The target is an Lrp/AsnC family transcriptional regulator.

Target sequence: MTCFVHIKTSVGKAFEVLENVKKIEGVVEAYTVTGEYDIIAKVEVKDLKDLGDKIVKKIHSIDGVLSTVTSIAIT

Starting minibinder sequence: DNNRILNIEFINGEPEYIEESAIYLKIKKLSEKELIEAVRERIEAGKRGTVVIILSYVPGATYGESMERAMAIHKAFPDKIKRVTFFRKQ

The two are predicted to dock like this:
Amino acid sequence: MTCFVHIKTSVGKAFEVLENVKKIEGVVEAYTVTGEYDIIAKVEVKDLKDLGDKIVKKIHSIDGVLSTVTSIAIT
Amino acid sequence: DNNRILNIEFINGEPEYIEESAIYLKIKKLSEKELIEAVRERIEAGKRGTVVIILSYVPGATYGESMERAMAIHKAFPDKIKRVTFFRKQ
Repeated sequence: MTCFVHIKTSVGKAFEVLENVKKIEGVVEAYTVTGEYDIIAKVEVKDLKDLGDKIVKKIHSIDGVLSTVTSIAIT
Repeated sequence: DNNRILNIEFINGEPEYIEESAIYLKIKKLSEKELIEAVRERIEAGKRGTVVIILSYVPGATYGESMERAMAIHKAFPDKIKRVTFFRKQ
């Protein structure tokens, strides 16, 4: 499954968080952006369980991450 | 009934504000069925278009389990759920 994770970071942490996010297995690409969120990541994983436990959990363990929003297309 | 995107939010800490239309639930020991019933009662009491569900973090629940719970809520209330938010107390 492919989805997008929007990441909000502490002031001044966006580039450090971006570099760590890019290292997570399943993150296909990631970019800093402007607006309410600081980073957008395109993610490919098997299912919701792995999305949470292998991707979102790892993102939240990075120093400077405040919150995430994951957008999942439902079919 | 065309909302085909589920938005799942995780917050480190408490939310900075709560939307006026949000359904706010403290969920510590609810099963999936109990959670869905609690959401149903709130939706039925306050008829509106779409809602935001804000849930307290369940101690011991993984991120994956929380994702699956968010999906279960979305499936139980098609076209009603704009976002499901989980937060962790510091």

All structures and effects described here come from a prediction model, not from measurement, and real binding may differ.

The first variant introduces N7E and Y63A into the starting binder, which serves as the initial reference. N7, on the first strand, touches target V69 and hydrogen-bonds to S71. Y63, on the second helix, lies against target G52, V56, K57 and H60, and its backbone hydrogen-bonds to D53. Predicted affinity falls sharply, and the model finds no reliable binding mode. Removing the broadly packed aromatic ring is a plausible cause, although the two mutations are not tested separately.

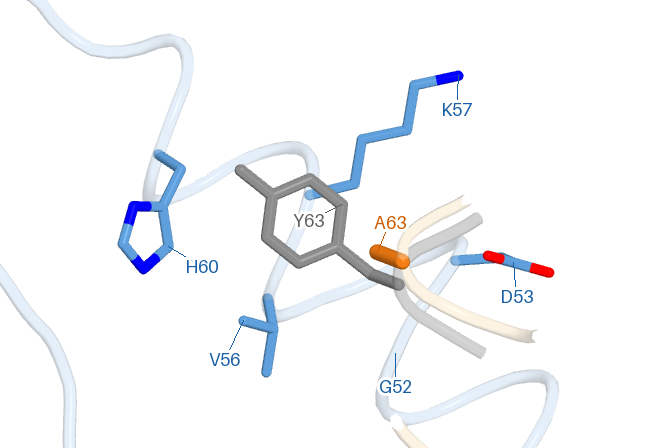
Y63A overlaid on the reference pose near target G52, D53, V56, K57 and H60, with the old side chain gray, the new one orange and target residues blue. These views use one predicted model apiece and draw its polar contacts as dashes; the text follows the consensus of the predictions, so the two can differ.

I8Y and G64L alter two binder residues that hydrogen-bond through their backbones: I8, on the first strand, to target T70, and G64, on the second helix, to target D53. The pair is predicted to be strongly deleterious. The binder can no longer be placed with confidence, possibly because one or both larger side chains crowd a close backbone approach.

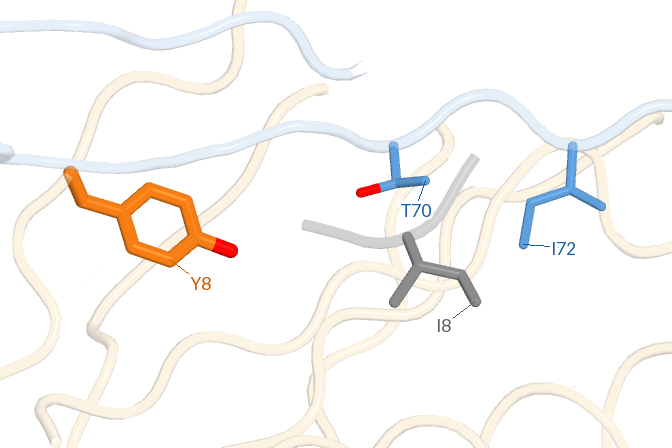
I8Y overlaid on the reference pose, with target T70 and I72.

Another variant combines R4M, N7H, I8P and Y63S. In the reference, loop residue R4 and strand residue I8 pair with the target backbone at I74 and T70, N7 contacts target V69 and S71, and Y63 covers the target helix around V56. The calculation heavily disfavors this set, which yields no dependable complex. Proline lacks the amide hydrogen used in strand pairing, and serine cannot replace a ring's packing, so either could account for the loss.

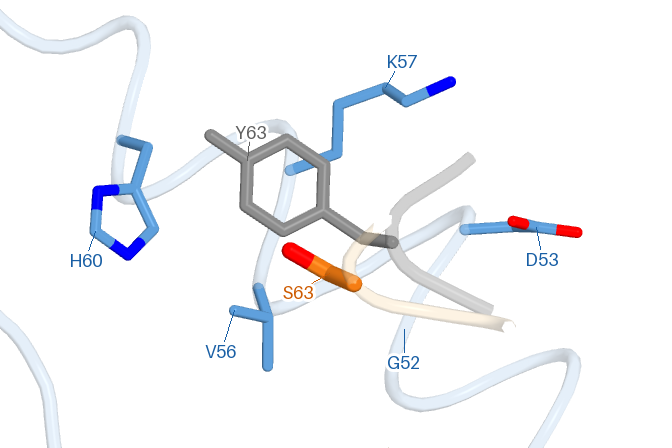
Y63S with target G52, D53, V56, K57 and H60.

I5V shortens a first-strand side chain that rests on target S71, while E16H changes a loop residue with no persistent target contact. Predicted affinity is much lower, and the binder's position becomes uncertain. Reduced packing or altered charge may contribute, but the contacts do not explain so large an effect.

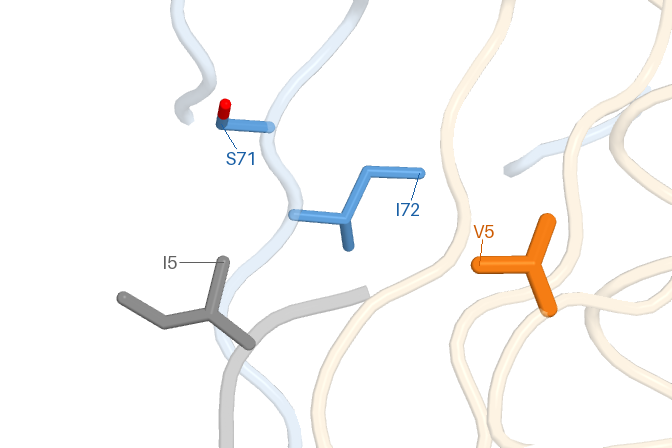
I5V overlaid on the reference pose, with target S71 and I72.

R4D reverses the charge of the residue paired with the backbone of target I74, and Y63H substitutes a smaller, more polar ring for the one lying on the target helix. Together they are expected to reduce affinity severely. No well-defined complex emerges. Histidine may cover target V56 less well than tyrosine, though the charge reversal could also be responsible.

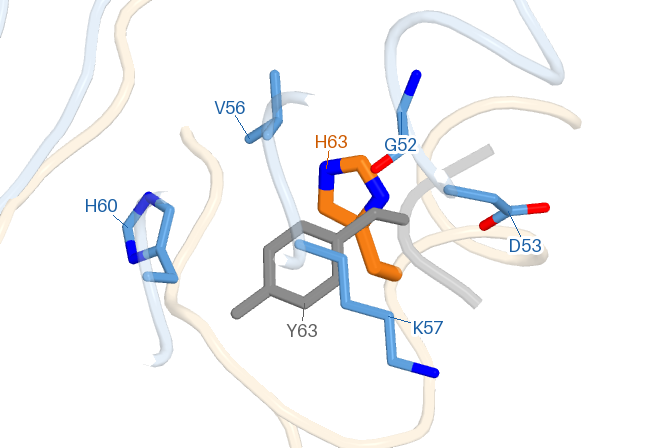
Y63H overlaid on the reference pose, with target G52, D53, V56, K57 and H60.

D1S and S31D affect binder loop residues, neither of which is in regular contact with the target. Predicted affinity rises, and this variant becomes the reference. The new residues also make no lasting contact, so the interface offers no direct explanation. An indirect effect on loop conformation or charge distribution is possible.

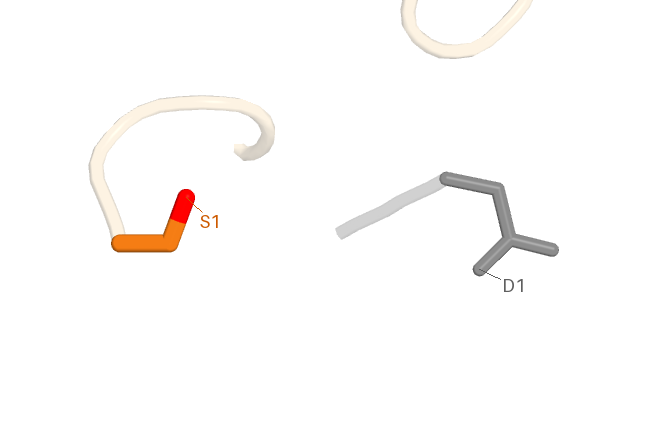
D1S with the previous binder overlaid on the new pose and no target residue close enough to draw.

N7E is next combined with E20P, Y24V and S66A. N7 contacts target V69 and S71, whereas the others, located in a loop, the second strand and the second helix respectively, do not steadily engage the target. The combination is predicted to be beneficial, and all four mutations are carried forward. E7 still touches target V69 but loses the hydrogen bond to S71. Proline can stiffen a loop, valine suits strands and alanine suits helices, so the gain may come from the binder's own fold. The tolerance of N7E here also points to Y63A as the likelier problem in the first variant.

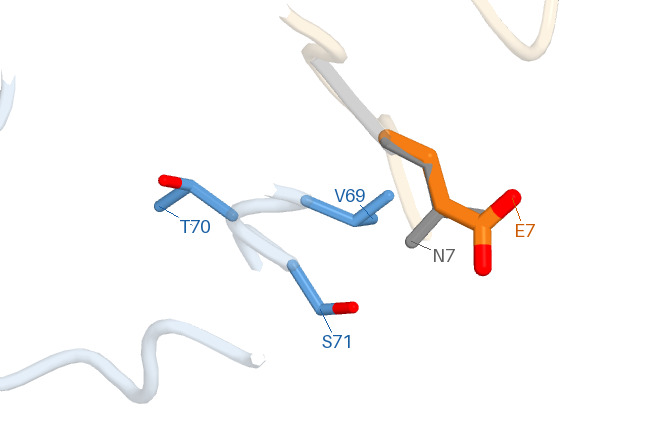
N7E with target V69, T70 and S71.

I5V is then paired with G64Q. In the current reference, I5 leans on target A73, and the G64 backbone hydrogen-bonds to target D53. Predicted affinity falls steeply, leaving no credible binding mode. Both variants containing I5V fare badly, but so does the one containing G64L, so lost strand packing and a long side chain at binder position 64 both remain candidate causes.

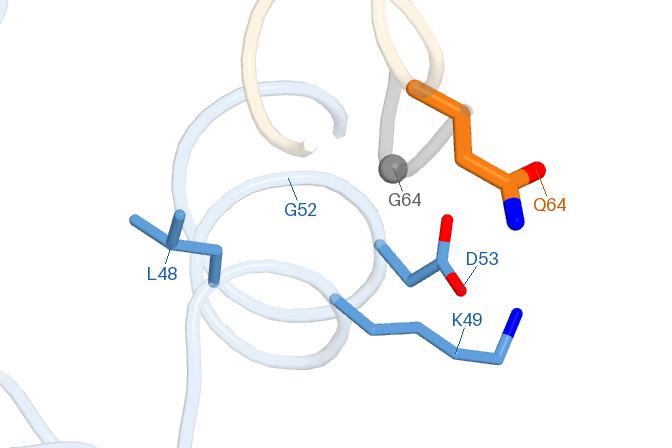
G64Q with target L48, K49, G52 and D53.

R4F and I11L lie at opposite ends of the binder's first strand. R4 now touches target I74 in addition to pairing with its backbone, and I11 sits against target S67. This variant is strongly disfavored by the calculation. Neither new residue holds a stable contact, and binder M71 and H74 also lose their packing against target I74. The spread of these losses suggests a shift in how the binder sits, which cannot be assigned to either mutation alone.

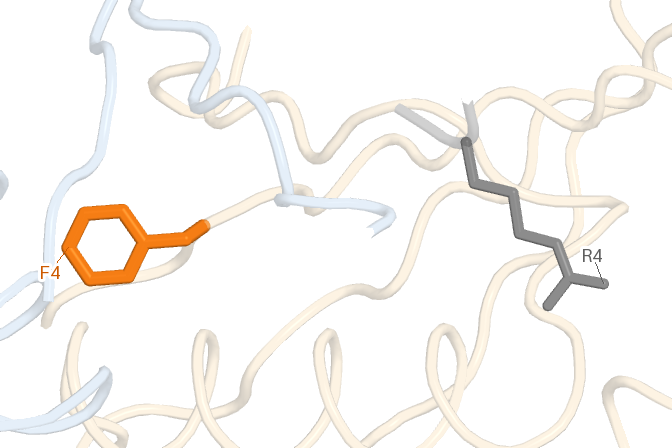
R4F with the previous binder overlaid on the new pose and no target residue near enough to show.

R4N replaces the same arginine beside target I74, and is accompanied by I54D at a third-strand position with no sustained target contact. The two are expected to enhance affinity, and the variant becomes the new reference. N4 keeps the backbone hydrogen bond to target I74 without the packing, while binder M67 gains contact with target V56. A compact polar residue appears sufficient for this backbone pairing, although the contribution of I54D is unresolved.

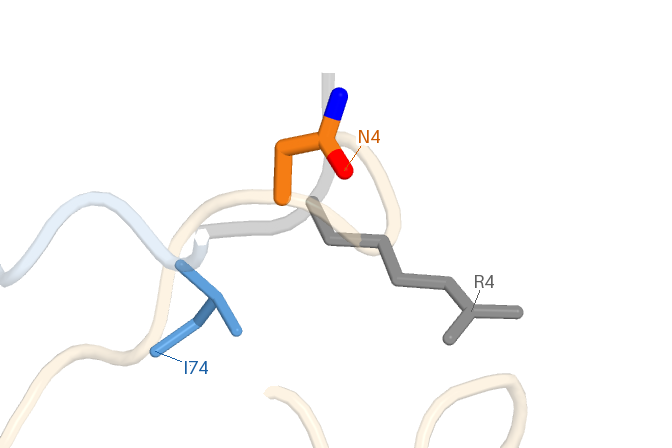
R4N with target I74.

E7D shortens the acidic side chain resting on target V69, and R83Y changes a fourth-strand residue that only grazes target Y37 and V69. Predicted affinity is essentially unchanged, so the reference is retained. D7 keeps the V69 contact and adds a hydrogen bond to target S71, while Y83 remains peripheral. Binder M67 exchanges target G52 and V56 for T70. The added hydrogen bond may be worth little, or may be offset by this rearrangement.

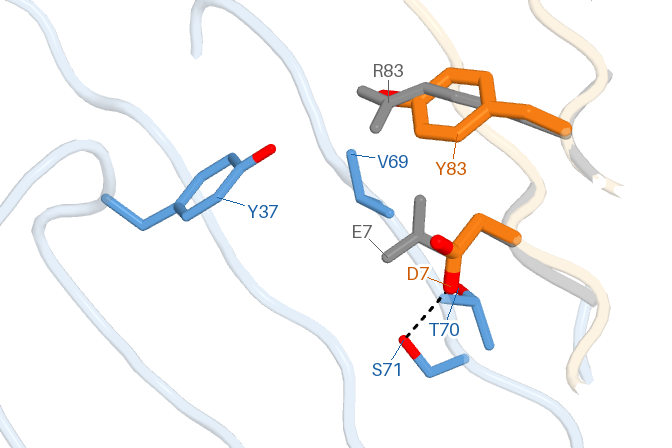
E7D and R83Y with target Y37, V69, T70 and S71.

E7H, I8V, F10V and I11R all fall on the first strand. E7 touches target V69, I8 touches target I72, F10 lies on target V56 and H60, and I11 meets target S67. The set is predicted to be neutral and is not adopted. V8 and V10 preserve the backbone bonds to target T70 and T68, and V10 and R11 keep their predecessors' packing partners. H7 trades target V69 for a hydrogen bond to S71. Packing on target I72 passes from binder position 8 to M71, and binder M67 loses target L51 and G52. The strand probably tolerates these mutations because its pairing depends on the backbone.

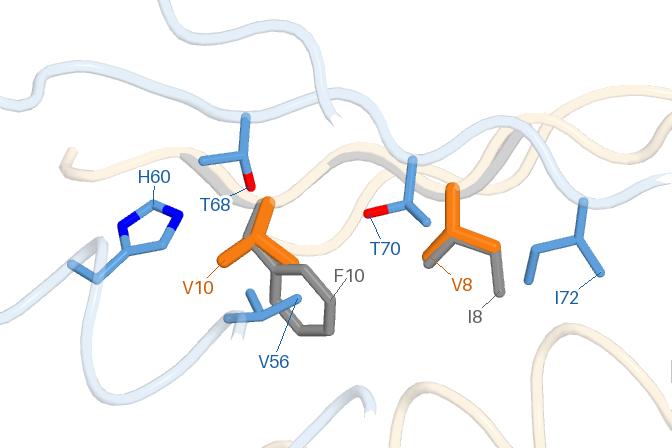
F10V and I8V with target V56, H60, T68, T70 and I72.

L6V, I11N, Y63Q and G64M span the first strand and second helix. L6 pairs with target I72 and touches I74, I11 contacts target S67, Y63 covers the target helix from G52 to H60, and G64 bonds to target D53. Predicted affinity is lower, and the reference stands. V6 and N11 maintain their contacts, but Q63 no longer reaches target H60, and M64 rests on target K49 without the D53 bond. Although some contacts form elsewhere, these losses suggest that the helix mutations are the more costly ones.

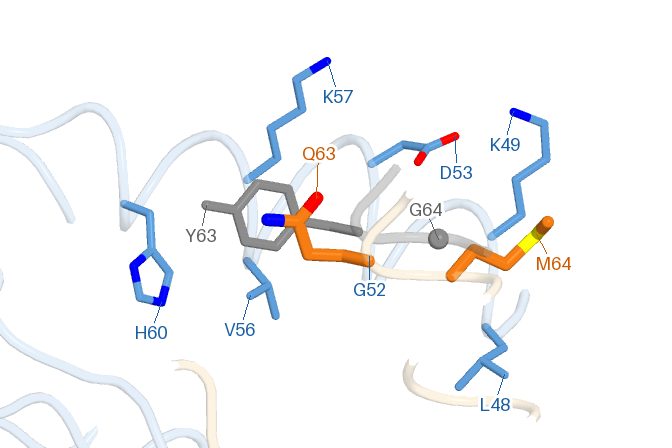
Y63Q and G64M with target L48, K49, G52, D53, V56, K57 and H60.

A further variant carries L6F, I8N, Y63F and M71G. L6 and I8 pack against target I74 and I72 respectively, Y63 lies on the target helix, and M71, on the binder's second helix, bridges target L48 and I74. The calculation neither favors nor disfavors the combination, and it is not kept. F6 and F63 reproduce the earlier contacts, suggesting that the ring of Y63 matters more than its hydroxyl. N8 retains only its backbone bond, and G71 just brushes target L48. Binder E68 gains target K49, while binder M67 loses target V56. The lost packing is apparently either dispensable or compensated.

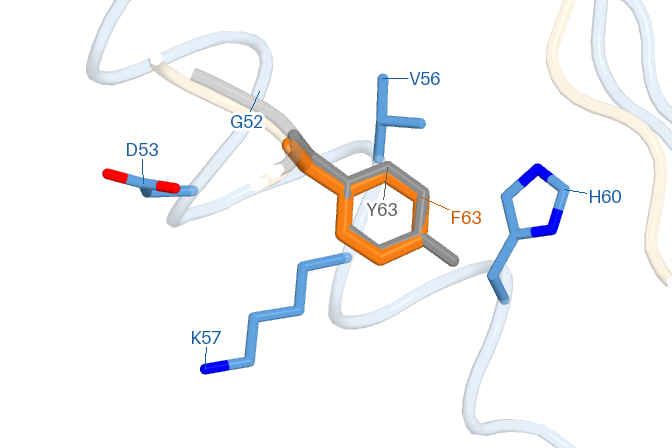
Y63F with target G52, D53, V56, K57 and H60.

G64N and M71L modify the second helix where it bonds to target D53 and packs against target L48 and I74. Little change in affinity is expected, and the reference stays in place. L71 keeps both hydrophobic contacts. N64 touches target K49 and gives up the D53 bond, while binder M67 shifts from target G52 to T70. Neither glycine nor that bond therefore seems essential, which makes Y63Q a likelier cause of the earlier decline, although methionine may fit less well than asparagine.

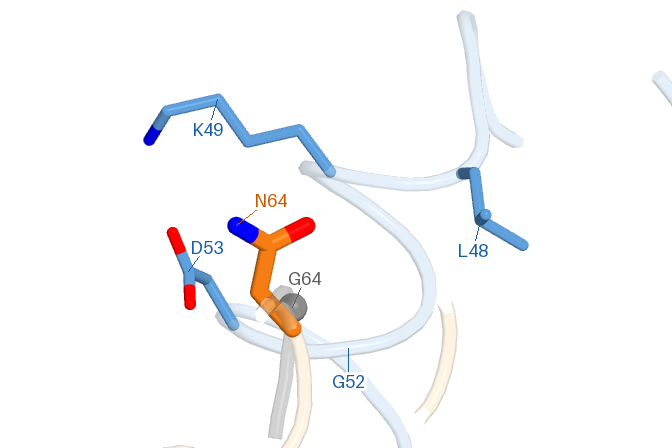
G64N with target L48, K49, G52 and D53.

N4S changes the loop residue paired with the backbone of target I74, and M71Y replaces the side chain bridging target L48 and I74. Predicted affinity holds level, and neither mutation is carried forward. Both new residues reproduce the old contacts, consistent with a mainly backbone role for binder position 4 and room for varied side chains at position 71.

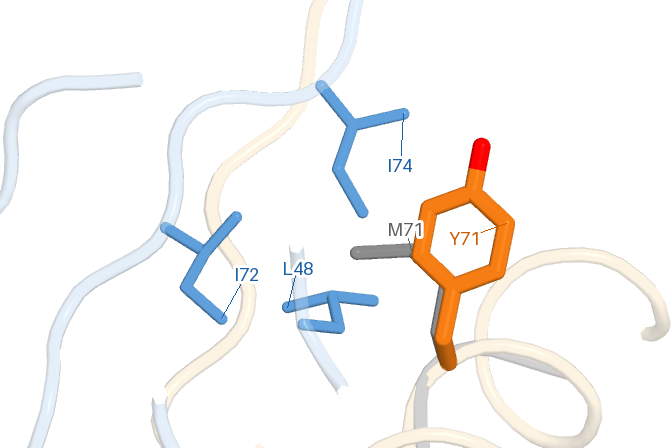
M71Y with target L48, I72 and I74.

E7S and R83L remove two binder charges, one resting on target V69 and the other in marginal contact with target Y37 and V69. The pair is predicted to be neutral, leaving the reference unchanged. S7 hydrogen-bonds to target S71 instead of touching V69, and L83 has no regular target contact. Binder N12 and T62 gain hydrogen bonds to the target's H60 backbone and D53 respectively, while binder I8 loses its packing on target I72. The polar gains may simply balance the lost packing.

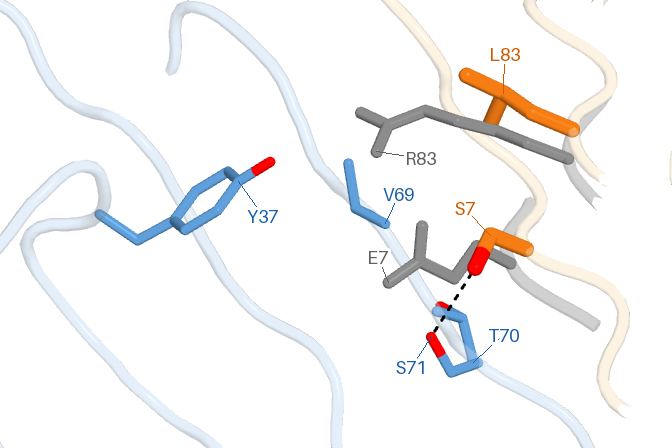
E7S and R83L with target Y37, V69, T70 and S71.

The best design overall is the reference established by R4N and I54D, which also carries D1S, N7E, E20P, Y24V, S31D and S66A. Its predicted affinity is much higher than that of the starting binder, and its interface is modelled with confidence.

Final sequence: SNNNILEIEFINGEPEYIEPSAIVLKIKKLDEKELIEAVRERIEAGKRGTVVIDLSYVPGATYGEAMERAMAIHKAFPDKIKRVTFFRKQ

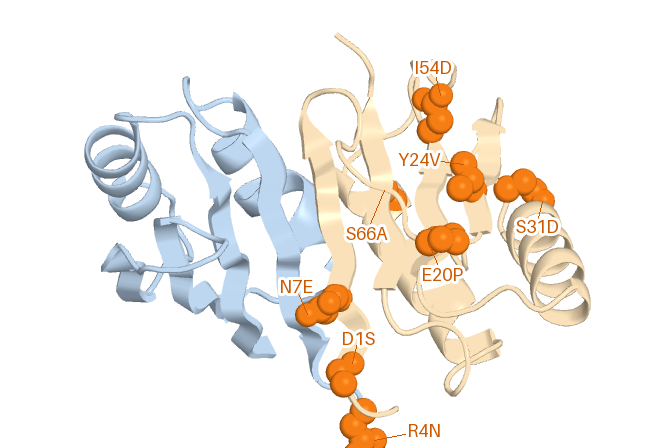
The final complex, with the target pale blue, the binder pale orange and side chains that differ from the start shown as orange spheres.

For this target, the predictions favor a binder that pairs a strand with the target's strand and lays a helix against the neighboring target helix. Binder positions 4, 6, 8, 10 and 12 form backbone hydrogen bonds with target I74, I72, T70, T68 and L66 respectively, and N12 also bonds to target H60 and V65. Binder F10, Y63 and M67 cover the target helix around V56, while binder L6, M71 and H74 surround target I74.

The calculations favor tyrosine or phenylalanine at binder position 63 and a small, neutral polar residue at 4, and are consistent with hydrophobic side chains at 6 and 10. Positions 7 and 71 accept varied chemistry, whereas N12 and M67 are never mutated, so their requirements are untested. Proline or tyrosine at 8, small or polar replacements at 63, leucine, glutamine or methionine at 64, valine at 5, and methionine, aspartate or phenylalanine at 4 appear only in disfavored variants and are best avoided, although none is tested alone. Every predicted improvement includes mutations outside the contact surface, suggesting that the scaffold supporting the strand and helix also deserves attention.